The target was GspS, the type II secretion system pilot lipoprotein from Erwinia: MKKNSFIHRVIIAFSLTFIMTGCHHSRVNAPIATEQVEQLASLIAGGSYLRQQCAQTTLPDEQALTARALGLAEKRGWNTRAAEYKSLNLISMKKQQLIDEDPRLTEEKCRKLADSLLPFISGQ

The starting binder was this nanobody, numbered sequentially like the target: QVQLQESGGGTVQPGGSLKLSCSAAPEGTLRLAAVGWFRQAPGQEREFVAGILISDGTTYYADSVKGRFTISRDNAMNAVYLQMNSVKAEDTAVYYCAALVVDRGSRSGRYLIYWGQGTQVTVSS

All structures and effects came from comparing computed models, and none was measured.

The first trial, L53A in the binder's CDR2, frankly looked like a large step backward in predicted binding from the starting design, which served as the parent. Leu53 had rested against the target's Met93, Lys94 and Gln97, whereas the alanine variant could not be placed reliably. A lone methyl group probably could not reach across this helical surface as leucine had.

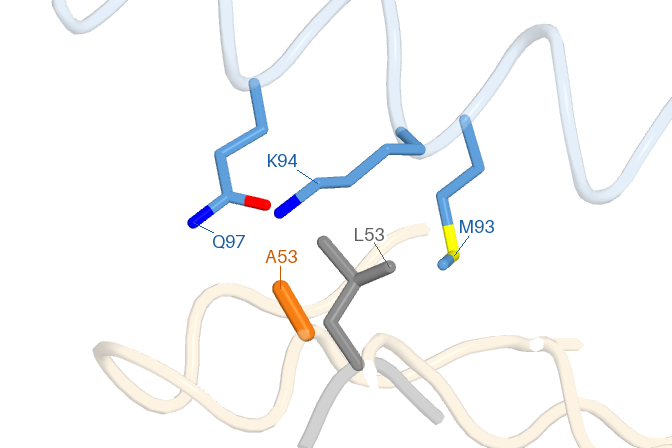
L53A beside the target's Met93, Lys94 and Gln97, with the old side chain in gray, the new one in orange and target residues in blue. In every panel, a dashed line is a polar contact in that particular model; only those that persist from model to model count as bonds in the text.

For L100F, in CDR3, the binding prediction was a heavy loss. The parent's Leu100 lay against the target's Leu90 and Ile91, a meeting of branched hydrophobic side chains. With phenylalanine, no dependable binding arrangement emerged. Since the position stayed hydrophobic, the likely trouble was the size and shape of the rigid ring.

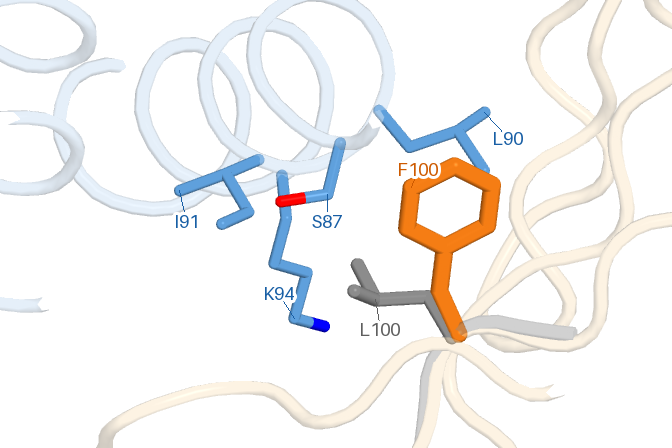
L100F laid onto the parent's pose, with the target's Ser87, Leu90, Ile91 and Lys94.

Introducing L53S brought a steep decline in predicted binding. Leucine's contacts with the target's Met93, Lys94 and Gln97 gave way to an uncertain pose. Serine is polar and alanine is not, but both are short, which suggested that the position needed enough hydrocarbon to cover the methionine and the nonpolar stems of its neighbours. Leu53 stayed.

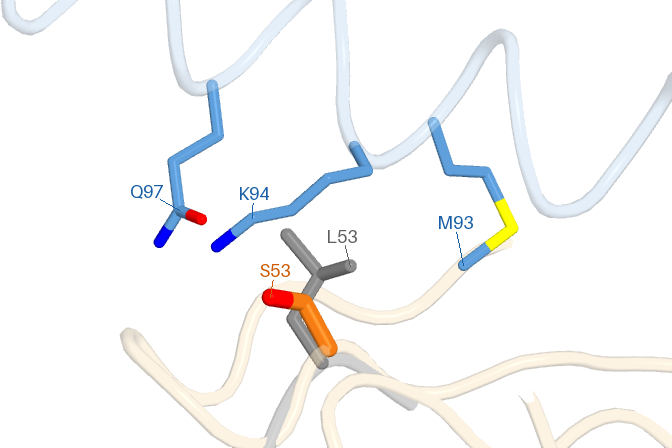
L53S superimposed on the parent's pose, near the target's Met93, Lys94 and Gln97.

In terms of predicted binding, D56F in CDR2 made the binder inferior to the parent. Asp56 had formed a hydrogen bond with the target's Gln97, which a phenylalanine side chain cannot do. The variant's own contacts were unresolved, so this trial alone could not separate the loss of polarity from the added bulk.

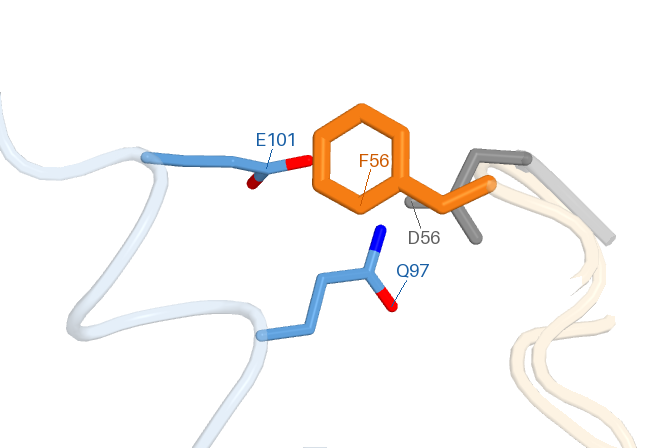
D56F with the target's Gln97 and Glu101.

The computed effect of G51S, also in CDR2, was strongly negative. Gly51 had only grazed the target's Leu90 and Met93, and with serine the binder found no convincing position. Sparse contact need not mean spare room: glycine has just a hydrogen for a side chain, and that may have been what let the target come so close.

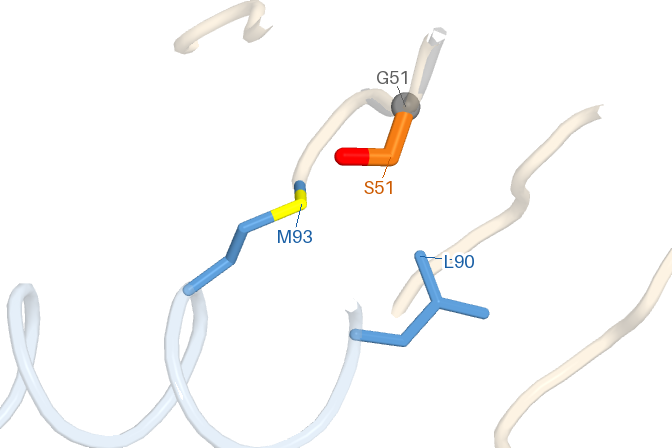
G51S laid onto the parent's pose, beside the target's Leu90 and Met93.

Grafting G36H onto the parent's CDR1 greatly loosened its predicted grip on the target. Gly36 had lightly brushed the target's Leu90, while the histidine variant yielded no trustworthy complex. The binder's Phe38 and Leu100 also met Leu90, so the new ring plausibly intruded on a hollow that received this leucine. The glycine was retained.

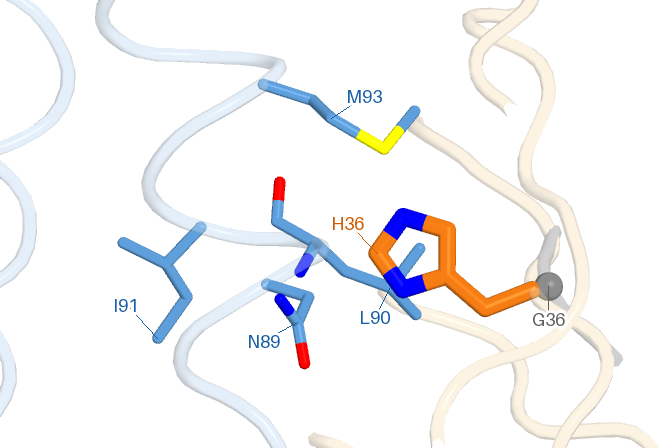
G36H overlaid on the parent's pose, with the target's Asn89, Leu90, Ile91 and Met93.

The D56E mutant looked like a step backward in the predictions. Aspartate's hydrogen bond to the target's Gln97 was replaced by no contact that could be assigned with confidence. Glutamate keeps the negative charge and adds one methylene group, so this result, together with D56F, pointed to a limit on side-chain size.

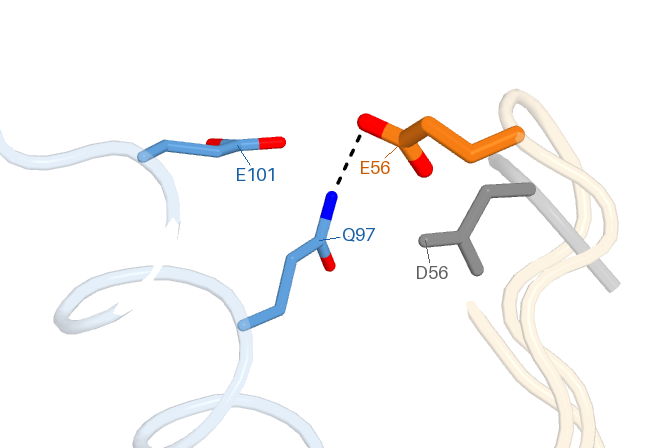
D56E near the target's Gln97 and Glu101.

The predicted binding verdict on Y111E, in CDR3, was a loss. Tyr111 had leaned on the target's Ile91 and Lys94, and the glutamate variant had no well-defined placement. An acid near a lysine can look attractive, but any such attraction apparently failed to make up for removing a broad ring from the isoleucine.

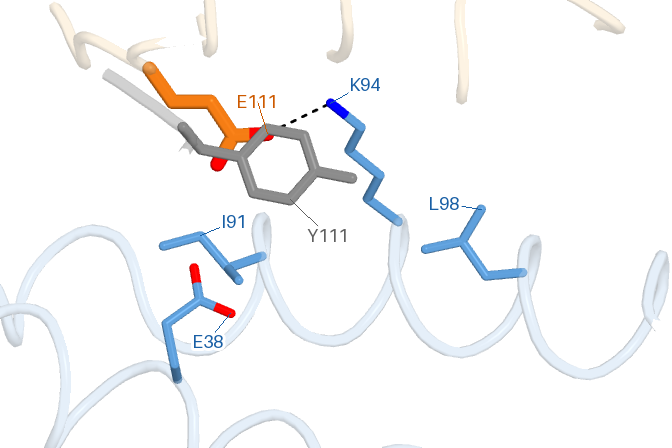
Y111E among the target's Glu38, Ile91, Lys94 and Leu98.

Putting in Y111N gave a decline in modelled binding. It was unclear how the binder sat once tyrosine no longer covered the target's Ile91 and Lys94. Asparagine is neutral, so negative charge could not account for both results at this position. Lost packing surface was the more economical explanation.

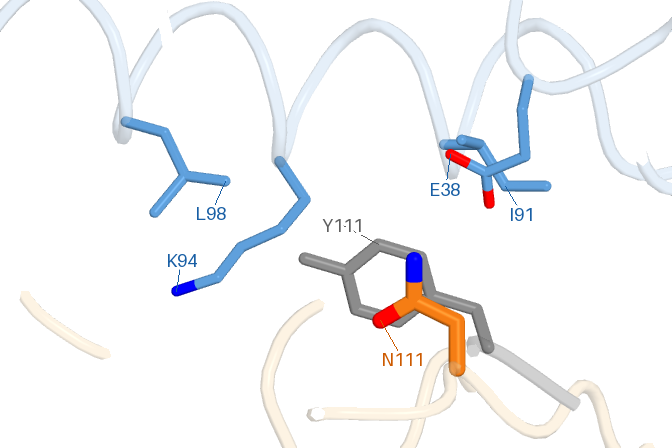
Y111N with the target's Glu38, Ile91, Lys94 and Leu98.

As for binding the target, G51H was predicted to make the binder far inferior to the parent. Glycine's faint contact with the target's Leu90 and Met93 gave way to a complex too uncertain to interpret. With both a small serine and a large histidine faring badly, there seemed to be little room for a side chain here.

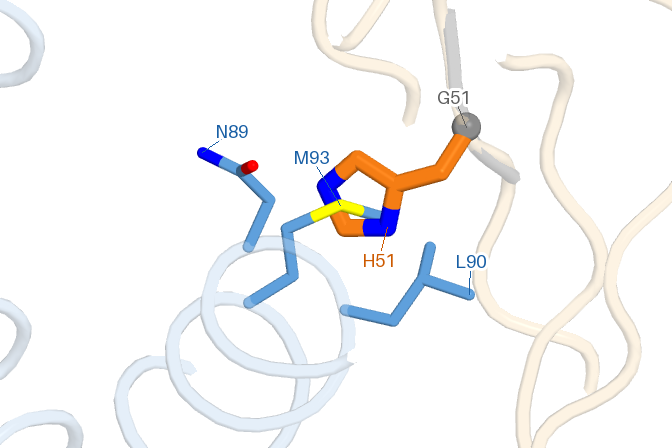
G51H set onto the parent's pose, beside the target's Asn89, Leu90 and Met93.

The effect of Y111H on predicted binding was negative. Histidine preserved an aromatic ring where tyrosine had met the target's Ile91 and Lys94, yet the variant could not be positioned with confidence. Its ring is smaller and more polar, and was probably a poorer partner for isoleucine.

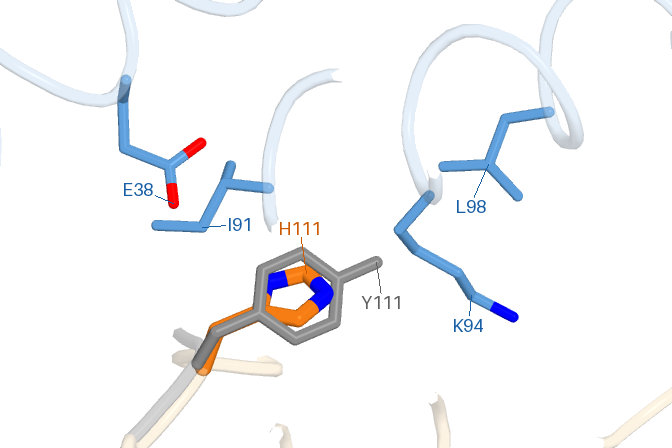
Y111H alongside the target's Glu38, Ile91, Lys94 and Leu98.

Building L100W into the parent sharply weakened its modelled hold on the target. Leucine had fitted against the target's Leu90 and Ile91, but no credible fit appeared for tryptophan. As with phenylalanine, the inference was that extra hydrophobic surface did not help when its shape was unsuited to the space. Leu100 remained.

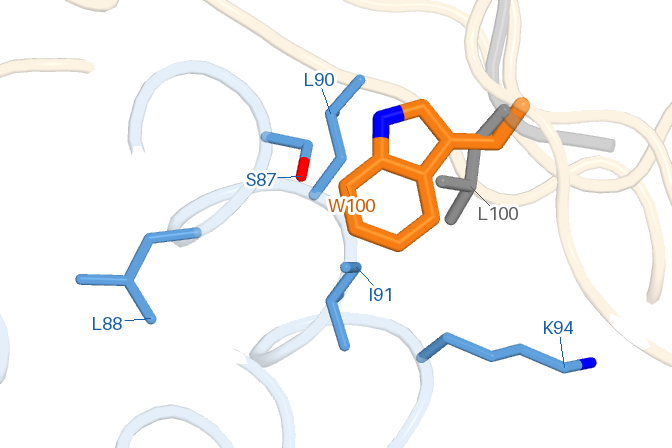
L100W laid onto the parent's pose, with the target's Ser87, Leu88, Leu90, Ile91 and Lys94.

The Y111D mutant looked like a setback for predicted binding. Tyrosine's packing against the target's Ile91 and Lys94 had no reliable counterpart in the variant. Short, charged aspartate presumably shared the shortcoming of the other replacements, offering too little nonpolar surface. The starting design was still the parent.

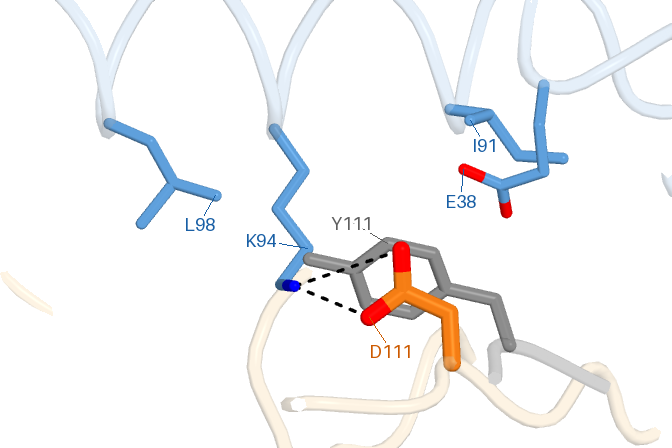
Y111D near the target's Glu38, Ile91, Lys94 and Leu98.

For D56S, the computed call on binding was a gain, and this variant became the parent. Aspartate had hydrogen-bonded to the target's Gln97, whereas serine made only glancing contact with it. The bond was therefore dispensable, although the contacts did not explain the improvement. Given the losses with phenylalanine and glutamate, a smaller side chain may simply have been easier to accommodate.

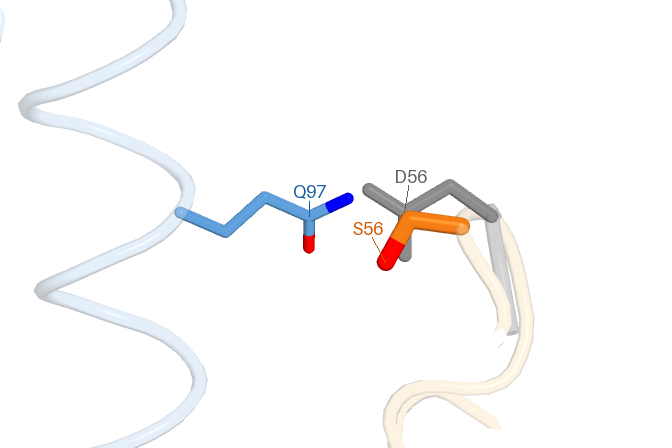
D56S beside the target's Gln97.

Adding R110S, in CDR3, to the parent carrying Ser56 produced a large improvement in predicted binding, and the change was kept. Neither arginine nor serine made a consistent contact with the target, and the differences appeared elsewhere. The binder's Tyr111 gained a hydrogen bond to the target's Glu38 and stopped packing against Lys94, while the binder's Trp115 gained contact with the target's Ser87. Removing a long, charged side chain may have let the loop settle differently, an indirect effect that the contacts suggested but did not establish.

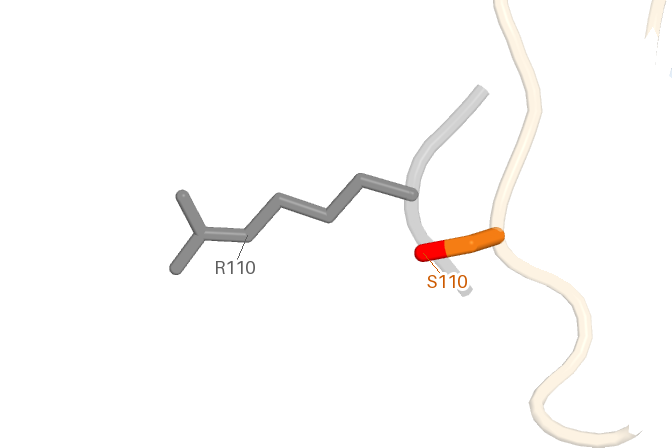
R110S, with no target residue near enough to be drawn.

The best design overall carried D56S and R110S, had a confidently modelled interface, and was predicted to bind far better than the start: QVQLQESGGGTVQPGGSLKLSCSAAPEGTLRLAAVGWFRQAPGQEREFVAGILISSGTTYYADSVKGRFTISRDNAMNAVYLQMNSVKAEDTAVYYCAALVVDRGSRSGSYLIYWGQGTQVTVSS

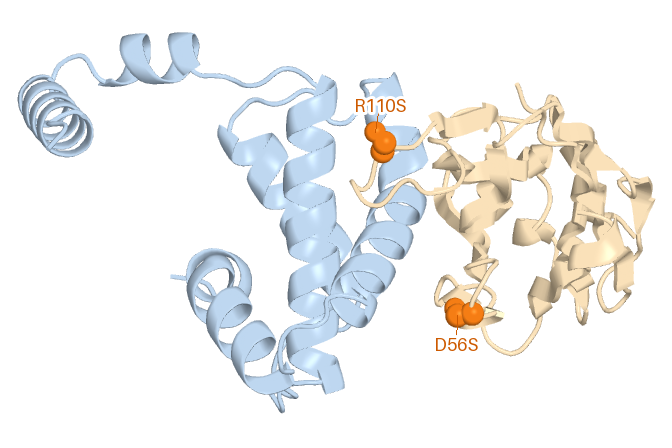
The whole final complex, with the target in pale blue, the binder in pale orange and the side chains changed by D56S and R110S as orange spheres.

The predictions favored a binder that fitted closely around the target's helical Leu90, Ile91 and Met93. On the binder, that meant leucine at 53 rather than a short side chain, leucine at 100 rather than a bulky aromatic, and glycines at 36 and 51, probably to leave room for the target. Tyrosine at 111 was preferred to every smaller, more polar replacement tried, and in the best design it both covered the target's Ile91 and hydrogen-bonded to Glu38.

Around this core, the binder's Phe38, Phe48 and Trp115 supplied aromatic packing. Its Ser55 and Tyr60 hydrogen-bonded to the target's Gln97 and Gln96, respectively, and its Glu45 formed a salt bridge with the target's Arg81. These positions were never varied, so their individual worth remained untested.

Overall, the predictions favored preserving the hydrophobic core and using small, neutral serines at binder positions 56 and 110, while avoiding a trimmed side chain at 53 or 111 and added bulk at 36, 51, 56 or 100.